Substitutions in an antibody Fv against a TfoX/Sxy family protein

The target is a TfoX/Sxy family protein from Chitinophagaceae, or possibly one domain of it: MAFDEKMADRVRELIAPASANVEEKKIFGGLCFMVDDKMCVGVKADHIMLRIDPALTEGALEEEGCKPMVHGGKTMPGFVFVDNSALRTKKQLEHWVERALAYNKLASPSKKKTAAAPKKKAAAKKK

The starting binder is an antibody Fv: VH: QVQLVQSGAEVKKPGASVKVSCKASGYTFTYALINWMRQAPGQGLEWMGWIFTGTGKTTYADKFQGRVTFTLDTSISTAYMELSRLRSDDTAVYYCARIDLSGPPNQGPKWGQGTLVTVSS VL: DVVMTQSPLSLPVTLGQPASISCRSSQSLDNGEGVNLLHWYLQKPGQSPQLLIYLASYRAWGVPDRFSGSGSGTDFTLKISRVEAEDVGVYYCMQLLYRPKTFGQGTKLEIK

Here is the predicted structure of the unmutated complex.
């Protein structure tokens, strides 16, 4: 197995009530939870990866078990890894997953683009 | 409904130290960054650094390294900023600002009311 | 240190008219995924700064929709669609990608 299936079940329980648009994808040795067509949480064998607020990443790295994602020798604000040893309790996991879900609501549009969407032509009148 | 209340204004001589307190009311002291900024009269804002309330780990802007110390007293939900070897150009309003690491990202920091520190001979 | 340059530094505006403030950084503020680590603050006279715009383009909680932010990389803009009397104060951009966190010089908005 490329990921911890028990951890995946725990993450699934927390994410499912947050959005009607949740997709699970097996990618590169893990299970990725896509929320509103955006990566939210990735479950690996011994840690999870989270997409959190880039403005809050430096503070998050002060917390036990939290490590930066490094790309080209640089920390990448907005992405952290958290060891399973820091996620043993429900509260510990909720702490991280809720932060990832909170950022997910700010970021990129859903695949249901709304510029000319089903509202009466209020979007077209913006011109 | 977190409020940050800072200690009162202070007048100091060059070479002295000042310690400004920043007390959080309400139950939200953990999992936060307490930032410190200052603003000289008629001038812009300058970031001095922060302290993480979970561990007490500090980050100082290089300009203040060696002169500033941030500390916590978690039993009374209070952060402190101490600036030593004061100079006349340290005259400023000093602000604490709390960033909640667990809160909604769109609420922004909560700022204290500011503490005027005047350094004059 | 990353230098933040605001323009104009003084902005007299007639009530009800639009206003626009520019902020340029000496380095890109993109985190590598198109998220720009730039905030806008307003400091009203005699008050502490308050957050207006979060991560270049999101309005902070409670901020009226006449305020908007845009831009990416090194160039950012704050717009007020219709200036009201309560909008008087000094506007600062702040970058938070690099240490130390740095502010622009400020733009003083006044009603003329």
């Amino acid at each position: 197995m490329a990921f911890d299936e028990k951890m995946a079940d725990r993450v699934r329980e927390l994410i499912a009530p947050a959005s009607a648009n949740v997709e699970e994808k097996k990618i590169f040795g893990g299970l990725c939870f896509m929320v509103d067509d955006k990566m939210c949480v990735g479950v690996k064998a011994d840690h999870i990866m989270l997409r959190i607020d880039p403005a809050l990443t430096e503070g998050a790295l002060e917390e036990e078990g939290c490590k930066p994602m490094v790309h080209g020798g640089k920390t990448m604000p907005g992405f952290v890894f958290v060891d399973n040893s820091a996620l043993r309790t429900k509260k510990q996991l909720e702490h991280w997953v809720e932060r990832a879900l909170a950022y997910n609501k700010l970021a990129s549009p859903s695949k249901k683009k709304t510029a000319a969407a089903p509202k009466k032509k209020a979007a077209a009148k913006k011109k | 409904q977190v409020q940050l209340v800072q200690s009162g204004a202070e007048v100091k001589k060059p070479g002295a130290s000042v310690k400004v307190s920043c007390k959080a009311s309400g139950y939200t002291f953990t999992y936060a960054l307490i930032n410190w900024m200052r603003q000289a009269p008629g001038q812009g804002l300058e970031w001095m650094g922060w302290i993480f309330t979970g561990t007490g780990k500090t980050t100082y802007a290089d300009k203040f390294q060696g002169r500033v110390t941030f500390t916590l007293d978690t039993s009374i939900s209070t952060a402190y900023m101490e600036l030593s070897r004061l100079r006349s150009d340290d005259t400023a309003v000093y602000y604490c600002a709390r960033i909640d690491l667990s809160g909604p990202p769109n609420q922004g920091p909560k700022w204290g009311q500011g503490t005027l520190v005047t350094v004059s001979s | 240190d990353v230098v933040m340059t605001q323009s104009p530094l003084s902005l007299p505006v007639t009530l009800g008219q639009p206003a626009s403030i520019s902020c340029r950084s000496s380095q890109s503020l993109d985190n590598g995924e198109g998220v720009n680590l730039l905030h806008w603050y307003l400091q009203k006279p005699g008050q502490s700064p308050q957050l207006l715009i979060y991560l270049a383009s999101y309005r902070a909680w409670g901020v009226p929709d006449r305020f908007s932010g845009s831009g990416s990389g090194t160039d950012f803009t704050l717009k007020i669609s219709r200036v009201e009397a309560e909008d008087v104060g000094v506007y600062y951009c702040m970058q938070l990608l690099y240490r130390p966190k740095t502010f622009g010089q400020g733009t003083k908005l006044e009603i003329k």

The site is mostly helical, comprising target residues from D53 to E63 and from H95 to L106, along with loop residues M76 and P77 and strand residues R51 and F79. At the start, VH covers target G59 and the acidic E58, E62 and E63. VL surrounds target P54 and A55 and forms salt bridges with target R51 and E58.

Binder residues are marked VH or VL and numbered sequentially along each chain. Each step alters the incumbent, the best design so far. All structures and outcomes here come from a prediction model, and none from the laboratory.

Problem 1. What happens when VH I99Q, in CDR-H3, is combined with VL Y58H, in CDR-L2?

Solution. Predicted affinity rises, and both substitutions are carried forward. VH I99 only grazes target L56, whereas glutamine packs against it and adds a hydrogen bond to the backbone of target A55, which an isoleucine side chain cannot make. VL H58 rests on target L106, as the tyrosine does. Elsewhere, VH W50 gains target E62 and VH S102 gains target R99, while VH Y31 loses target H95. The hydrogen bond may help, but neither substitution can be credited alone.

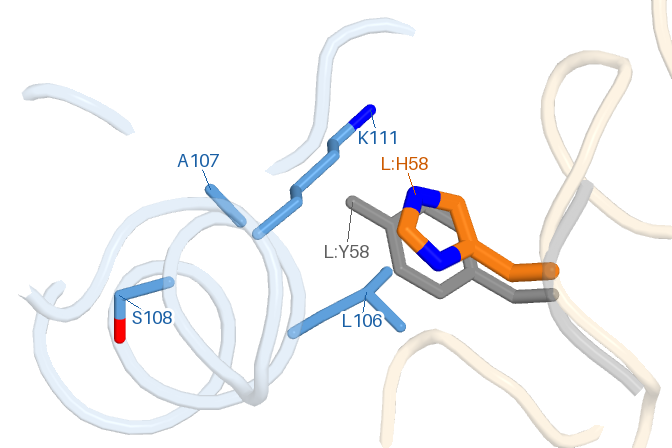
VL Y58H near target L106, A107, S108 and K111, with the old side chain gray, the new one orange and target residues blue. Only one of the repeated predictions is pictured each time, with dashes for its possible hydrogen bonds; the text counts only contacts that most of the models share.

Problem 2. How does VH G103P, in CDR-H3, compare with the incumbent?

Solution. It is favored by the calculation and becomes the incumbent. Neither residue touches the target consistently here, so contacts do not explain the gain. Glycine is flexible and proline restricts the backbone, which may hold the loop in a shape that suits the site.

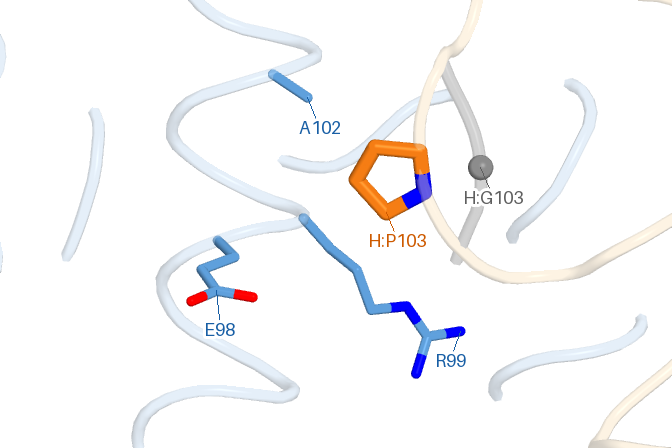
VH G103P with target E98, R99 and A102.

Problem 3. What is the effect of VH W50S, in CDR-H2?

Solution. Predicted affinity falls sharply, so tryptophan stays. VH W50 hydrogen bonds to target E58 and lies against both E58 and E62. With serine, the model cannot place the binder reliably. Serine is probably too short to replace a ring that offers both a broad surface and an NH donor.

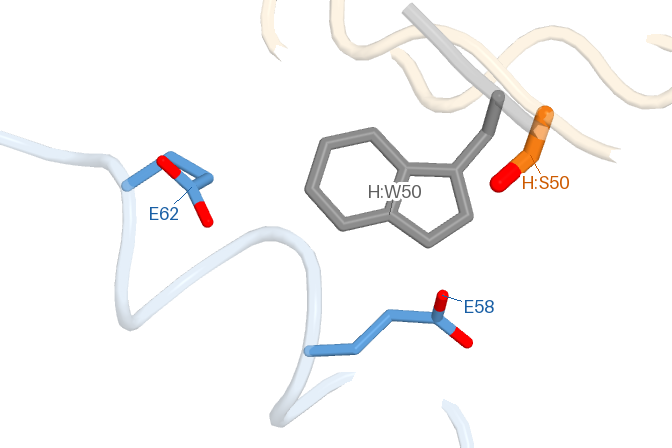
VH W50S with target E58 and E62.

Problem 4. How does VH L101I, in CDR-H3, fare?

Solution. It is strongly disfavored, and the incumbent stands. Both isomers pack against target G59 and make a backbone hydrogen bond to target R99. Isoleucine also reaches target E63, but VH Y31 loses that residue and VH W50 loses target E62. Branching closer to the backbone may disturb these neighbors, so an added contact need not be a net gain.

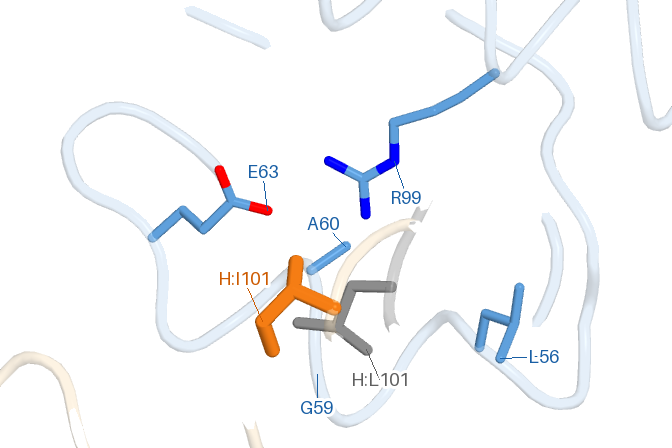
VH L101I with target L56, G59, A60, E63 and R99.

Problem 5. What follows from VL H39M, in CDR-L1?

Solution. Predicted affinity is about unchanged, and histidine is kept. Both side chains merely brush target A55, so exchanging a polar ring for a flexible nonpolar chain seems to alter little at the interface.

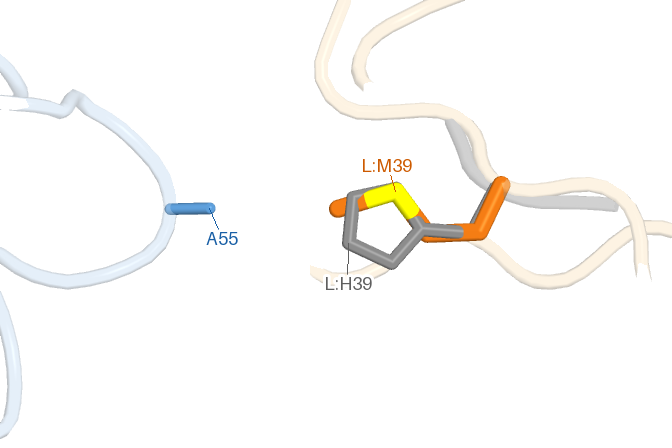
VL H39M with target A55.

Problem 6. What does VH Q99D, in CDR-H3, do?

Solution. It is expected to reduce affinity greatly and is discarded. In the incumbent, VH Q99 packs against target L56, although its earlier hydrogen bond is no longer seen. The aspartate variant has no dependable binding arrangement. A shorter, charged side chain plausibly sits poorly beside a leucine and near the target's acidic residues.

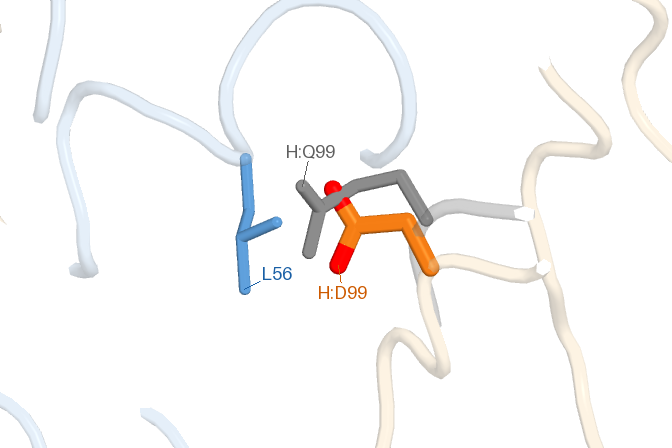
VH Q99D with target L56.

Problem 7. What results from pairing VH Y31T, in CDR-H1, with VH L101A, in CDR-H3?

Solution. The calculation heavily disfavors the pair, and neither is kept. In the incumbent, VH Y31 leans on target E63, while VH L101 covers target G59 and makes its backbone hydrogen bond to target R99. The variant's placement is uncertain. Shrinking both side chains probably removes useful packing, though this step cannot apportion the loss.

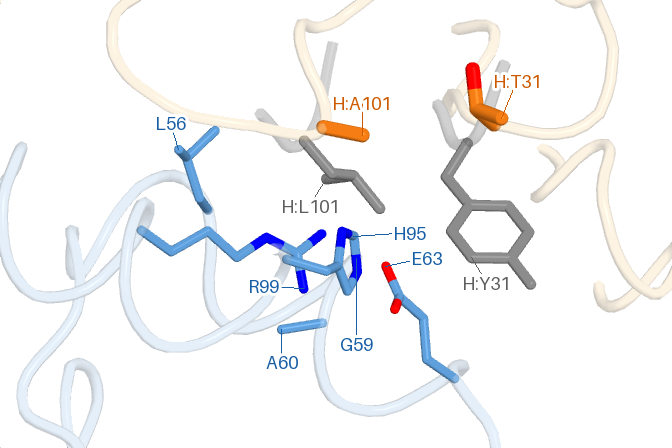
VH L101A and VH Y31T with target L56, G59, A60, E63, H95 and R99.

Problem 8. How does the design respond to VH K57H, in CDR-H2?

Solution. Predicted affinity falls steeply, and lysine remains. VH K57 forms a salt bridge with target E62, whereas the histidine variant yields no trustworthy complex. Histidine is shorter and mostly uncharged at neutral pH, so loss of the charge pair is the likely cause.

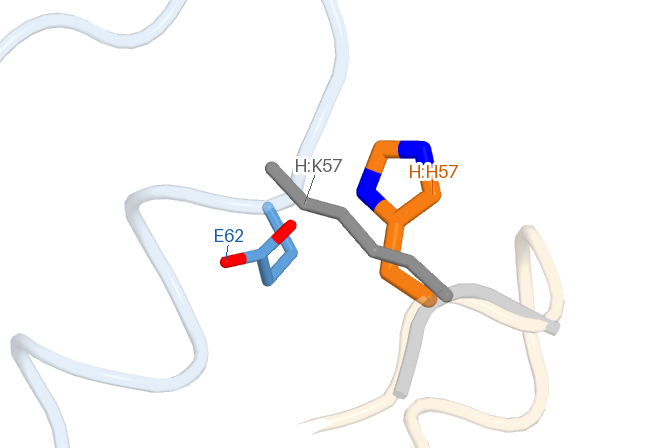
VH K57H, laid onto the earlier design's pose, with target E62.

Problem 9. What happens with VL E33L, in CDR-L1, together with VL L55F, in CDR-L2?

Solution. The combination is expected to reduce affinity by a wide margin and is dropped. VL E33 lies against target M76 and F79, and VL L55 lightly touches target D53, P54, A55 and Y103. The model finds no convincing fit for the variant. Leucine cannot form the salt bridge to target R51 seen in the starting design, and phenylalanine may crowd its surroundings. Either or both could be responsible.

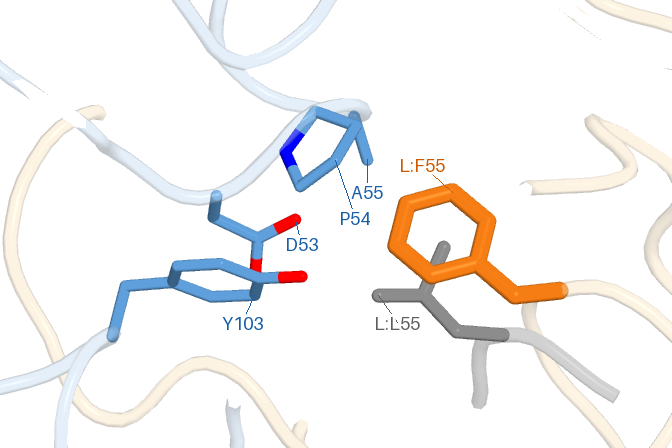
VL L55F with target D53, P54, A55 and Y103.

Problem 10. Where does VH P103T, in CDR-H3, leave the design?

Solution. It is strongly disfavored by the calculation, so proline is retained. Neither residue holds a steady contact with the target, and VH L101 even gains packing against target L56, so contacts do not account for the drop. Proline has now outperformed both glycine and threonine, consistent with a role in shaping the loop.

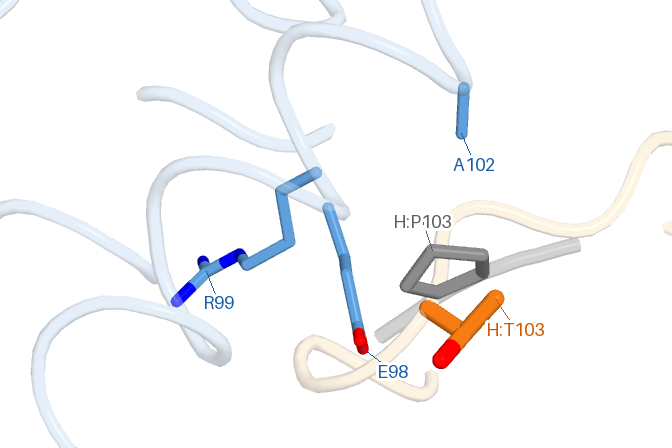
VH P103T with target E98, R99 and A102.

Problem 11. How do VH L33D, in CDR-H1, and VH P103N, in CDR-H3, fare together?

Solution. Predicted affinity falls a long way, and the incumbent stands. VH L33 covers target G59, while VH P103 has no persistent contact, and the variant cannot be positioned with confidence. Aspartate would put a negative charge near target E58 and E62, and asparagine would release proline's constraint. Their separate costs are unknown.

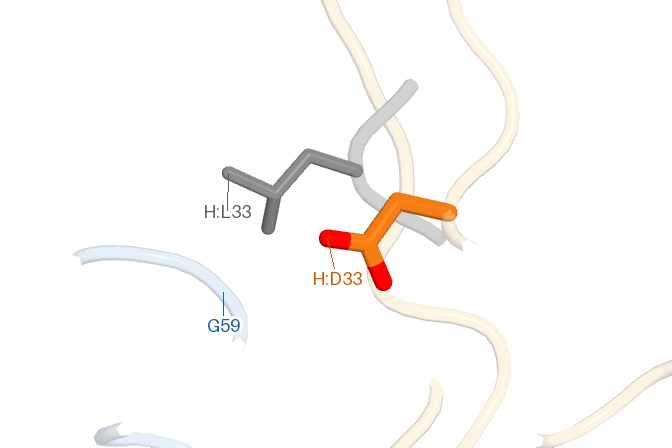
VH L33D with target G59.

Problem 12. What does VH Y31T, in CDR-H1, do alone?

Solution. It is expected to reduce affinity, and tyrosine stays. Tyrosine packs against target E63, whereas threonine makes no lasting contact, presumably for lack of reach. VH L101 picks up target E63, but framework residue VL Y54 loses its hydrogen bond to target D53 and its packing against target D53 and A55. The penalty is smaller than in step 7, suggesting that VH L101A adds to the loss there.

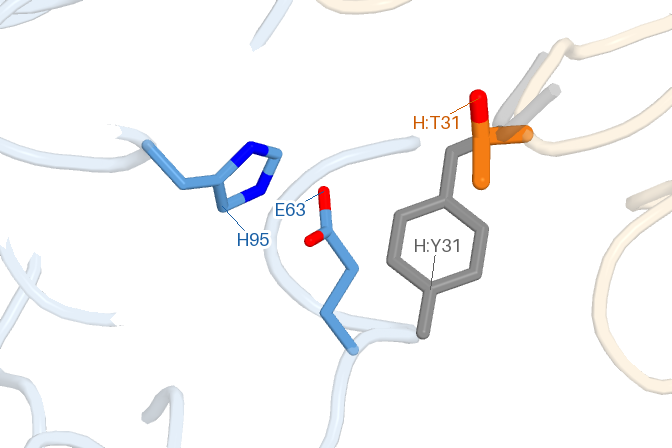
VH Y31T with target E63 and H95.

Problem 13. What is the effect of VH I34V, in CDR-H1?

Solution. It is expected to enhance affinity and joins the incumbent. Neither residue engages the target steadily, and the only contact change noted is that VL Y54 loses its packing against target A55, which does not explain the gain. A smaller side chain might adjust packing within VH beside the contact residue VH L33.

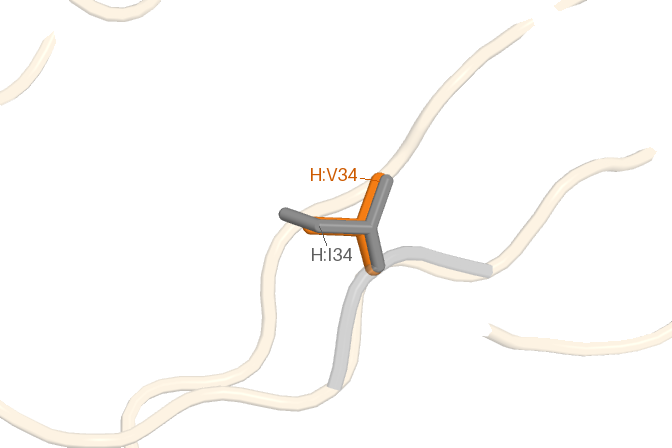
VH I34V, with no target residue close enough to be drawn.

Problem 14. How does VH P104N, in CDR-H3, compare with the incumbent?

Solution. Predicted affinity falls sharply, so proline is kept. Neither side chain has a regular partner on the target, but contacts shift elsewhere. VH P103 trades target L56, which it touches in the incumbent, for target R99. VH S102 loses target R99, VH F52 loses target E63, and VL Y54 regains target A55. The pattern suggests that VH P104 helps set the loop's shape.

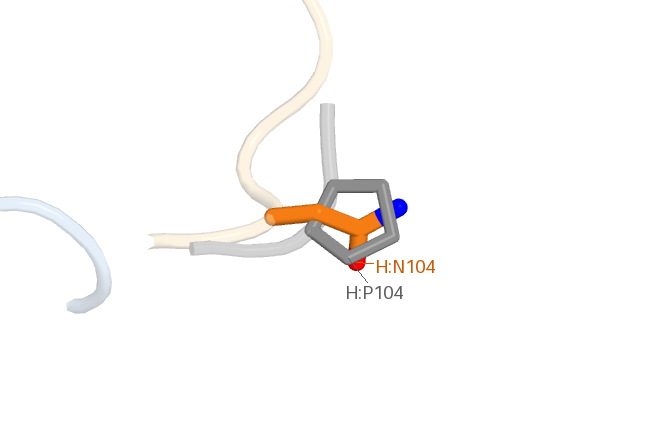
VH P104N, with no target residue near enough to appear.

The best design carries VH I34V, VH I99Q, VH G103P and VL Y58H. Its modelled interface is confident, and its predicted affinity is far above that of the starting design.

Its sequence is: VH: QVQLVQSGAEVKKPGASVKVSCKASGYTFTYALVNWMRQAPGQGLEWMGWIFTGTGKTTYADKFQGRVTFTLDTSISTAYMELSRLRSDDTAVYYCARQDLSPPPNQGPKWGQGTLVTVSS VL: DVVMTQSPLSLPVTLGQPASISCRSSQSLDNGEGVNLLHWYLQKPGQSPQLLIYLASHRAWGVPDRFSGSGSGTDFTLKISRVEAEDVGVYYCMQLLYRPKTFGQGTKLEIK

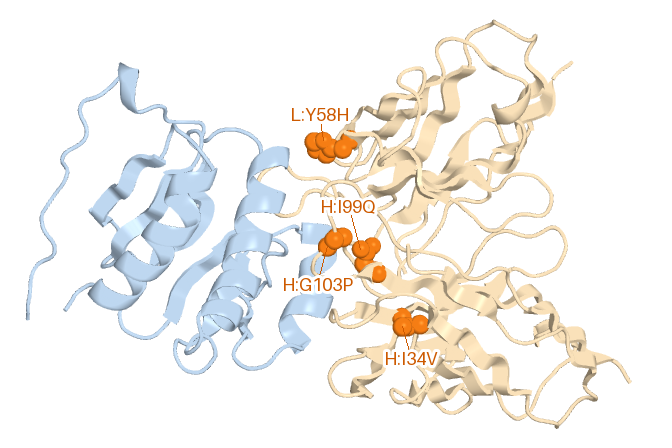
The whole final complex, with the target pale blue, the binder pale orange and side chains that differ from the start as orange spheres.

Against this target, the predictions favor large side chains and positive charges over the acidic stretch. VH W50 supplies a ring and a hydrogen bond for target E58, VH K57 pairs with target E62, and VH Y31 covers target E63. Leucines at VH 33 and 101 lie over target G59, where the absence of a side chain permits a close approach, and neutral VH Q99 meets target L56. The calculation also prefers prolines at VH 103 and 104 and valine at VH 34, probably for their influence on loop shape.

Other contacts persist in the final model without having been tested individually. VH F52 covers target E62 and E63, VL R99 and VL K101 pair with target E58, and VL E33 pairs with target R51. VL Y54 hydrogen bonds to target D53, and nonpolar VL side chains cover target P54, A55 and P77.

The predictions disfavor shrinking the aromatics at VH 31 and 50, giving up the charge at VH 57, placing aspartate at VH 99 and replacing the CDR-H3 prolines at VH 103 and 104. At VH 101, even the change from leucine to isoleucine carries a large predicted cost.